Student: The target is a small CPxCG-related zinc finger protein from Roseobacteraceae: MNDIGVVQCDRHGQVQAAYLCQHLLAGLTDRSPRGVNWVTDENDAVNAWCDGCESYLLANGNEWNDRTEAHAQIKLVCRNCFDDFESFDTLKEAN

The starting binder is a nanobody: EVQLVESGGGVVQPGGSLRLSCAASGSISSDYFMAWYRQAPGKQRELVALIFSDGEAHSADSVKGRFTISRVNAKDTVYLQMNSLRPEDTALYYCYMNNIYDITAYVYWGQGTLVTVSS

Folding the sequences together gives this model.
């Protein structure tokens, strides 16, 4: 998906990123079920998006374009910071 | 580079309120989010609340209805309003920022501000 999947974290140093739609990141915080659709890319990085983003993609030609990207607002997060979250581990298992 | 300065921690009785603040300064992009985490002794650090740069905010189930995260657009400062405090809210509270430049995210942690809830 992206060419570079790294995060500069002042606690973890340079680590692999996880890529989440903004709605999934919000759902980790407020523990609301949003659905999880995810893949790992060639670099073994997680790319995940909620059921809402999945529906939006399908309605817009099932491709990432200006409209679908504006809806998802993908966030790059430190993979190790997310591994410290119990919520992230729970969402991984739900897939 | 970003600096995060936390304040507002202290000692309060159960049922009381505190307001934490975190001021971010330095090279802040237009694509960021900020959060509050907390860590009690012997426990893992947990996410408490998150706010995106457009102001959309979320709180963890354990504090929902009691804690509110907010921000002031002009200052890149976030607040955590903590109401109806309980002894189990006692923890070191950390400010967190994810600041995205181009295709790289930069993650910063504050030093922490202690909140103690005891009678």
């Amino acid at each position: 998906m992206n060419d570079i999947g790294v995060v500069q974290c002042d606690r973890h140093g340079q680590v692999q990123a996880a890529y989440l739609c903004q709605h999934l990141l919000a759902g980790l915080t407020d523990r609301s079920p949003r659905g999880v659709n995810w893949v790992t890319d060639e670099n073994d990085a997680v790319n995940a998006w909620c059921d809402g983003c999945e529906s939006y993609l399908l309605a817009n030609g099932n491709e990432w374009n200006d409209r679908t990207e504006a809806h998802a607002q993908i966030k790059l997060v430190c993979r190790n910071c997310f591994d410290d979250f119990e919520s992230f581990d729970t969402l991984k298992e739900a897939n | 580079e970003v600096q995060l300065v936390e304040s507002g921690g202290g000692v309060v009785q159960p049922g009381g309120s505190l307001r934490l603040s975190c001021a971010a300064s330095g090279s802040i992009s237009s694509d960021y989010f900020m959060a509050w985490y907390r860590q009690a002794p012997g426990k893992q650090r947990e996410l408490v609340a998150l706010i995106f740069s457009d102001g959309e905010a979320h709180s963890a189930d354990s504090v929902k209805g009691r804690f509110t995260i907010s921000r002031v657009n002009a200052k890149d400062t976030v607040y955590l309003q903590m109401n109806s405090l309980r002894p189990e809210d006692t923890a070191l509270y950390y400010c967190y920022m994810n600041n995205i430049y181009d295709i790289t995210a930069y993650v910063y942690w504050g030093q922490g501000t202690l909140v103690t809830v005891s009678s």

How does it sit on the target?

Tutor: The prediction cannot place it reliably. Every structure and outcome here is computed, not measured in a lab. Numbering runs sequentially along each chain, without an antibody scheme, and each mutant is compared with the baseline, the best design so far.

Student: What do the binder mutations F33→Y in CDR1 and Y106→R in CDR3 do?

Tutor: The mutant ranks lower. It adds a hydroxyl and a positive charge, but neither design has a dependable interface to explain why.

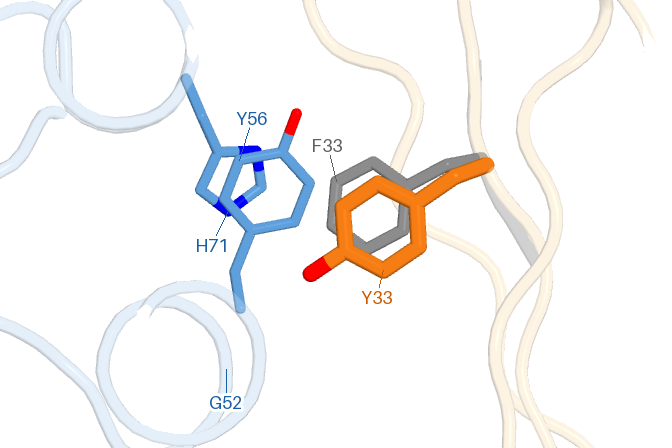
F33→Y near target G52, Y56 and H71, with the old binder overlaid on the new pose, the old side chain gray, the new orange and target residues blue. These views use one predicted model apiece and draw its polar contacts as dashes; only those that persist from model to model count as bonds in the text.

Student: And F52→L in CDR2 with Y96→F in CDR3?

Tutor: That pair comes out behind. Both replacements are hydrophobic, one removing a ring and the other a hydroxyl, and placement stays uncertain.

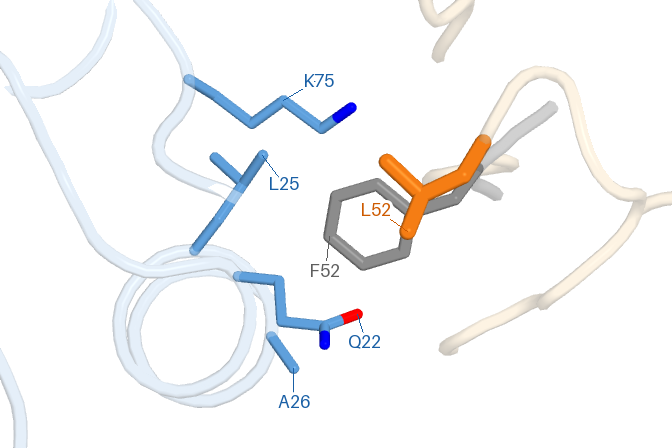
F52→L beside target Q22, L25, A26 and K75.

Student: What about D31→Q in CDR1, F52→S, and V107→L in CDR3?

Tutor: They are predicted to impair binding. A charge and a ring go while position 107 grows, with no trustworthy contacts to interpret.

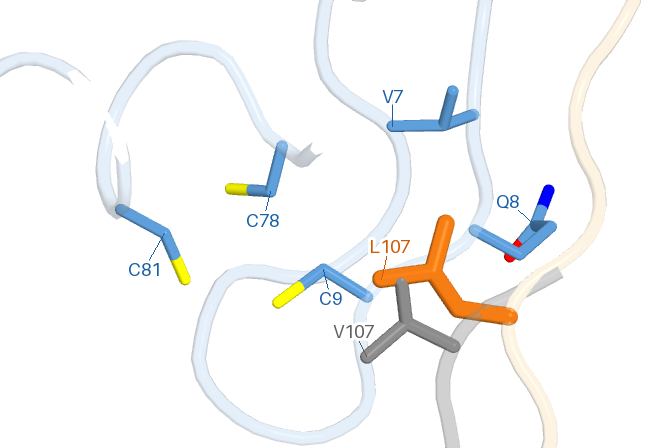
V107→L among target V7, Q8, C9, C78 and C81.

Student: H58→V in CDR2 with N98→D in CDR3?

Tutor: This also ranks lower. Trading imidazole for a branched hydrocarbon and an amide for an acid leaves the docking unresolved.

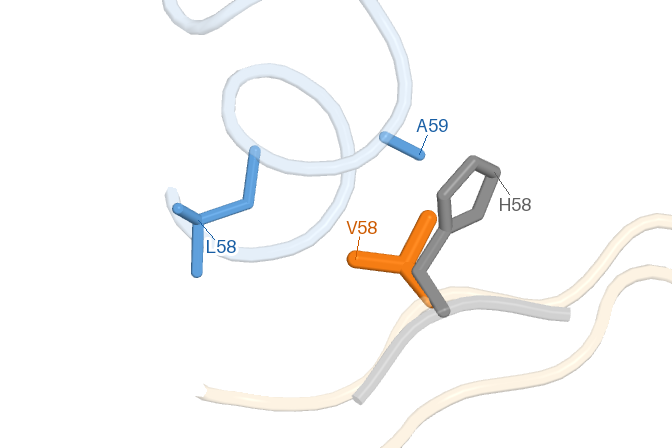
H58→V near target L58 and A59, with the old binder overlaid on the new pose.

Student: How about L50→I in CDR2 with Y106→I?

Tutor: It falls behind the start. Both side chains now branch close to the backbone, but no clear binding mode emerges.

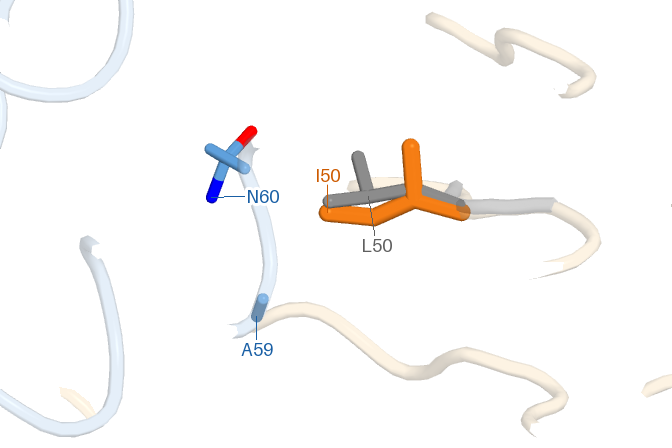
L50→I near target A59 and N60, with the old binder overlaid on the new pose.

Student: Suppose L50→I comes with I100→L in CDR3?

Tutor: The mutant ranks lower again. These swaps change shape without changing size, and the interface remains too uncertain to supply a reason.

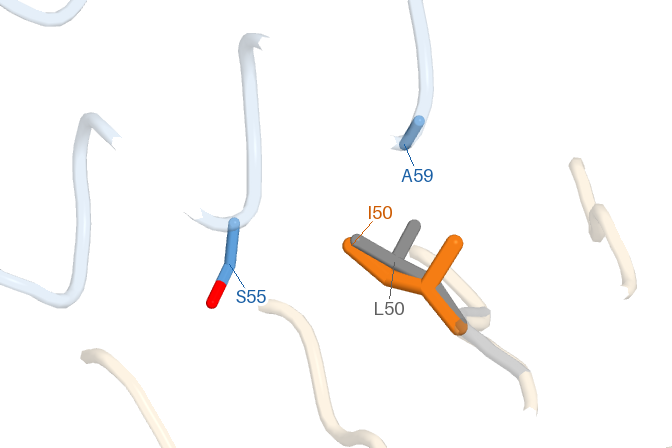
L50→I near target S55 and A59, with the old binder overlaid on the new pose.

Student: And S59→G in CDR2 with Y106→D?

Tutor: Predicted binding worsens. A more flexible backbone and an acid in place of a ring fail to settle the nanobody, so the start remains the baseline.

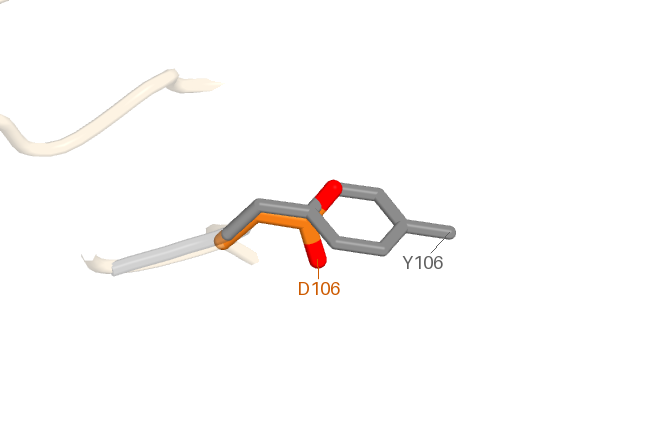
Y106→D, with the old binder overlaid on the new pose and no target residue close enough to draw.

Student: What happens with Y101→V and I103→N, both in CDR3?

Tutor: This mutant comes out ahead and becomes the baseline. There is now a credible pose, in which binder N103 hydrogen-bonds to the backbone of target I4, while V101 makes no lasting contact. An amide can pair with a loop's backbone as isoleucine's side chain cannot, which may help, though neither mutation is isolated.

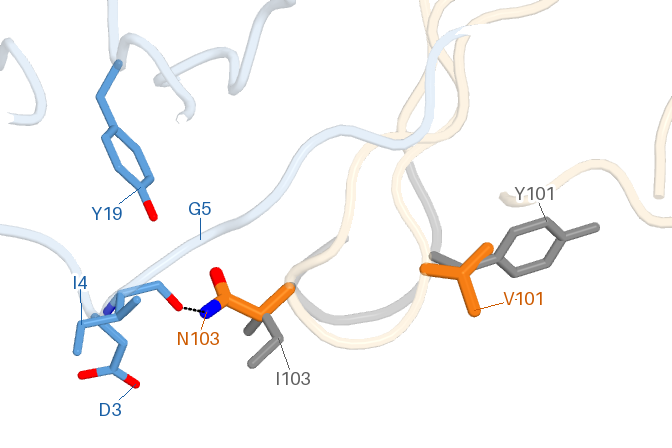
I103→N and Y101→V, with target D3, I4, G5 and Y19.

Student: From there, F33→S with D54→N in CDR2?

Tutor: It ranks far lower. In the baseline, binder F33 rests against target L25, K75 and V77, while D54 only grazes target Q73. The mutant loses its reliable placement, plausibly because serine cannot cover that nonpolar surface, although D54→N may contribute.

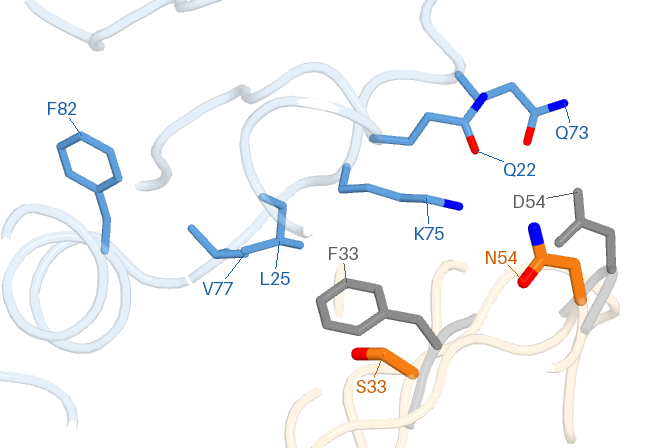
F33→S and D54→N, with target Q22, L25, Q73, K75, V77 and F82.

Student: What of S59→L with N98→T?

Tutor: They are predicted to impair binding severely. Binder S59 only brushes target T29 and D30 beforehand, and N98 hydrogen-bonds to the backbone of target L76. Afterwards the pose is uncertain. Leucine's bulk or threonine's branching may fit poorly, but the effects cannot be separated.

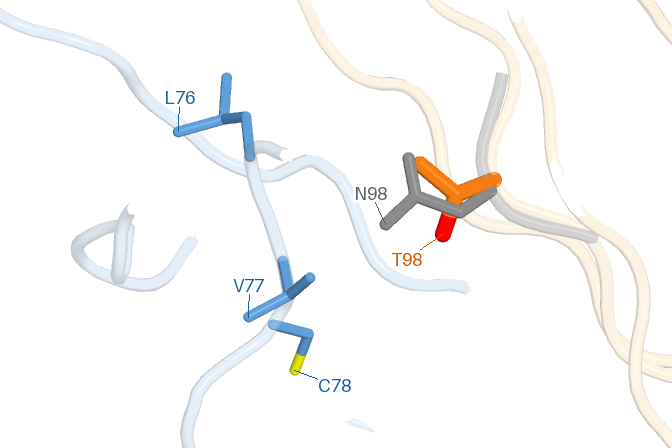
N98→T near target L76, V77 and C78, with the mutant overlaid on the earlier pose.

Student: And Y32→W in CDR1 with N98→D?

Tutor: That ranks higher, and both carry forward. Neither ring at binder position 32 contacts the target steadily. D98 gives up the backbone hydrogen bond and just skims target L76, V77 and C78. Elsewhere, binder V107 gains packing against target V7, while L50 leaves target L25. These shifts don't clearly explain the gain, but that hydrogen bond appears dispensable.

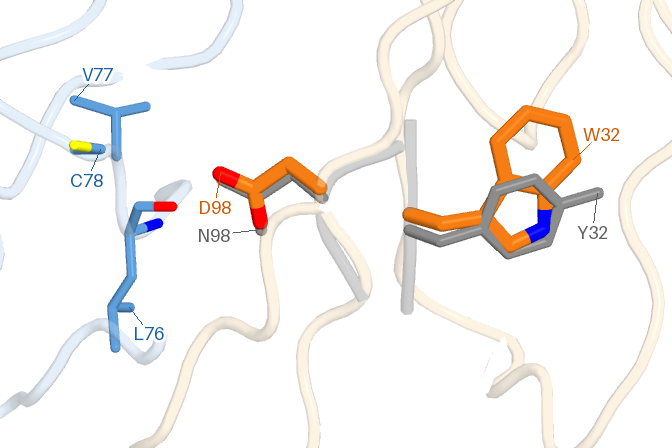
N98→D and Y32→W, with target L76, V77 and C78.

Student: How do D31→V and V107→W fare?

Tutor: They come out far behind. Baseline D31 forms a salt bridge with target K75. Binder V107 nestles against target V7 and C9, and its backbone pairs with that of target Q8 and D10. The mutant has no dependable pose. Valine cannot keep the salt bridge, and tryptophan may crowd the paired backbones, so either could be responsible.

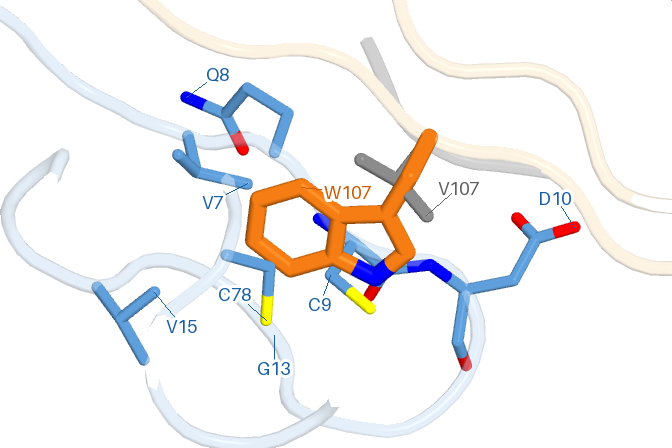
V107→W near target V7, Q8, C9, D10 and C78, with the mutant overlaid on the earlier pose.

Student: What about F52→G with T104→R in CDR3?

Tutor: The mutant ranks much lower. Binder F52 lies against target Q22, L25 and K75 in the baseline, whereas T104 lightly touches target V6, Q8 and L76. With both changed, placement becomes unreliable. Glycine removes the side chain covering that helical surface, a plausible cause, though arginine arrives with it.

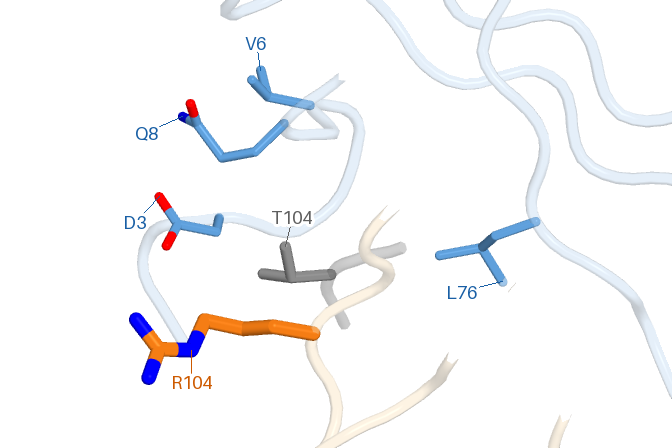
T104→R beside target D3, V6, Q8 and L76.

Student: And E56→N in CDR2 with Y96→W?

Tutor: This pair is predicted to improve binding and gives the new baseline. Binder Y96 meets target C81, and the larger W96 reaches F82 too. At position 56, a hydrogen bond to target Q22 fades to a glancing contact.

Binder Y37 gains a hydrogen bond to target C81's backbone, and binder L47 and T104 gain packing against target F82 and V6, respectively. Binder F33, Y37 and I100 lose packing against target V77, F85 and K75, in that order. Better coverage of the hydrophobic C81 and F82 patch may outweigh those losses.

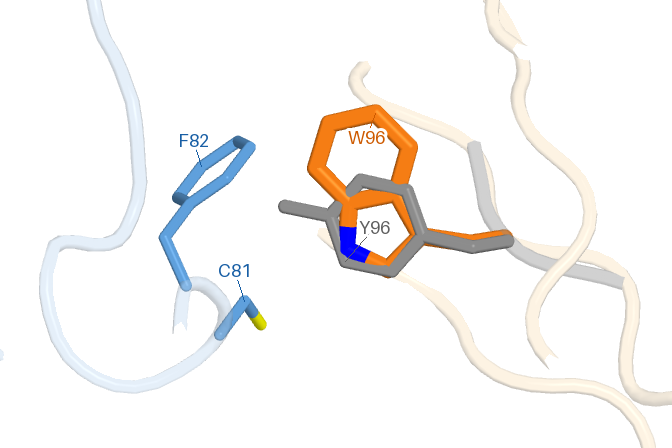
Y96→W beside target C81 and F82.

Student: What do F52→L, A57→P in CDR2, and T104→R do together?

Tutor: They come out ahead, and all three are kept. Binder L52 retains target Q22 and L25 but lets go of K75. Position 57 has no steady contact before or after, and R104 lies against target V6 as threonine does. Target K75 gains a hydrogen bond from binder S53 and packing from I100, while binder N103 adds contact with target G5.

Arginine is thus tolerated here, which points toward glycine as the earlier problem. F52→L also appears in a mutant that ranks below the start, so the accompanying residues seem to matter.

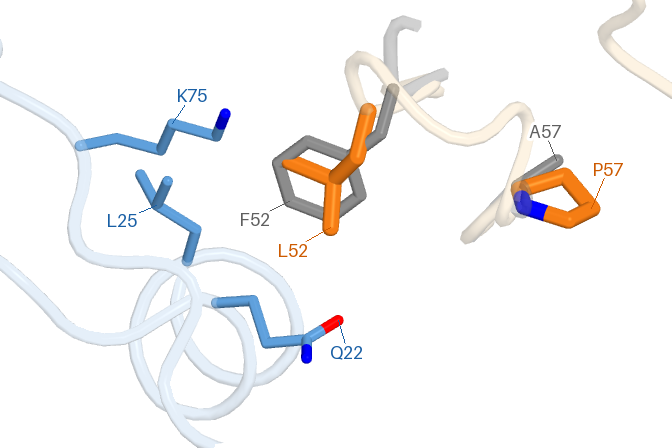
F52→L and A57→P, with target Q22, L25 and K75.

Student: And L50→I with N103→G?

Tutor: That ranks far lower, so the baseline stands. Binder N103 fits against target D3, G5 and Y19, hydrogen-bonds to Y19 and D3's backbone, and pairs backbones with V6. G103 merely grazes target L76. Binder I50 keeps leucine's contact with target T29 and adds F82.

Packing also shifts elsewhere: binder F33, Y94 and A105 gain target V77, R11 and V7, respectively, while I100, R104 and V107 lose target K75, V6 and C78. Losing asparagine's network seems the likelier cause, but every mutant containing L50→I falls behind, so it may share the blame.

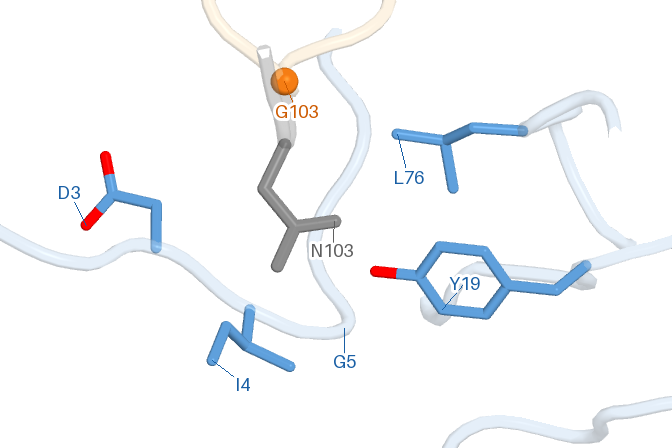
N103→G with target D3, I4, G5, Y19 and L76.

Student: Which design is best overall?

Tutor: The one carrying Y32→W, F52→L, E56→N, A57→P, Y96→W, N98→D, Y101→V, I103→N and T104→R. It ranks far above the start, with a confidently predicted interface: EVQLVESGGGVVQPGGSLRLSCAASGSISSDWFMAWYRQAPGKQRELVALILSDGNPHSADSVKGRFTISRVNAKDTVYLQMNSLRPEDTALYYCWMDNIVDNRAYVYWGQGTLVTVSS

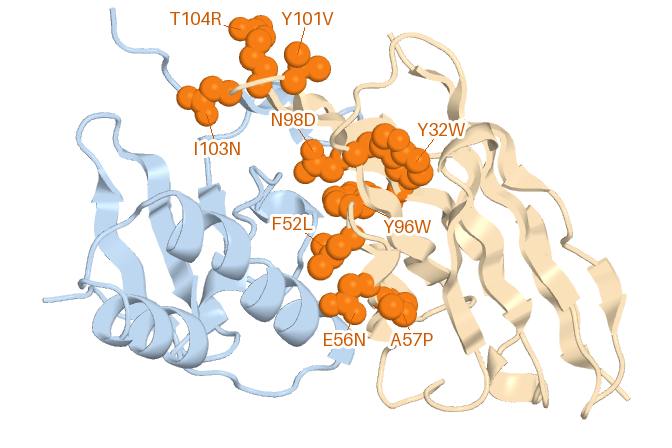
The whole final complex, with the target pale blue, the binder pale orange and side chains that differ from the start as orange spheres.

Student: So what does this target want from a binder?

Tutor: The predictions favor a CDR3 running alongside the target's early strand, with binder N103, A105 and V107 pairing backbones with target V6, Q8 and D10. A hydrogen-bonding amide suits position 103, and a compact hydrophobe suits 107.

They also favor nonpolar cover nearby: binder F33 and L52 over target L25, L47 and L50 against target T29, and a broad aromatic at 96 over target C81 and F82. Target K75 is met by an acid at binder position 31 and a hydrogen bond from S53.

They argue against stripping the side chains at 33, 52 or 103, removing the charge at 31, enlarging 107, or combining S59→L with N98→T. Each warning comes from mutations made together, so any single position's share remains an inference.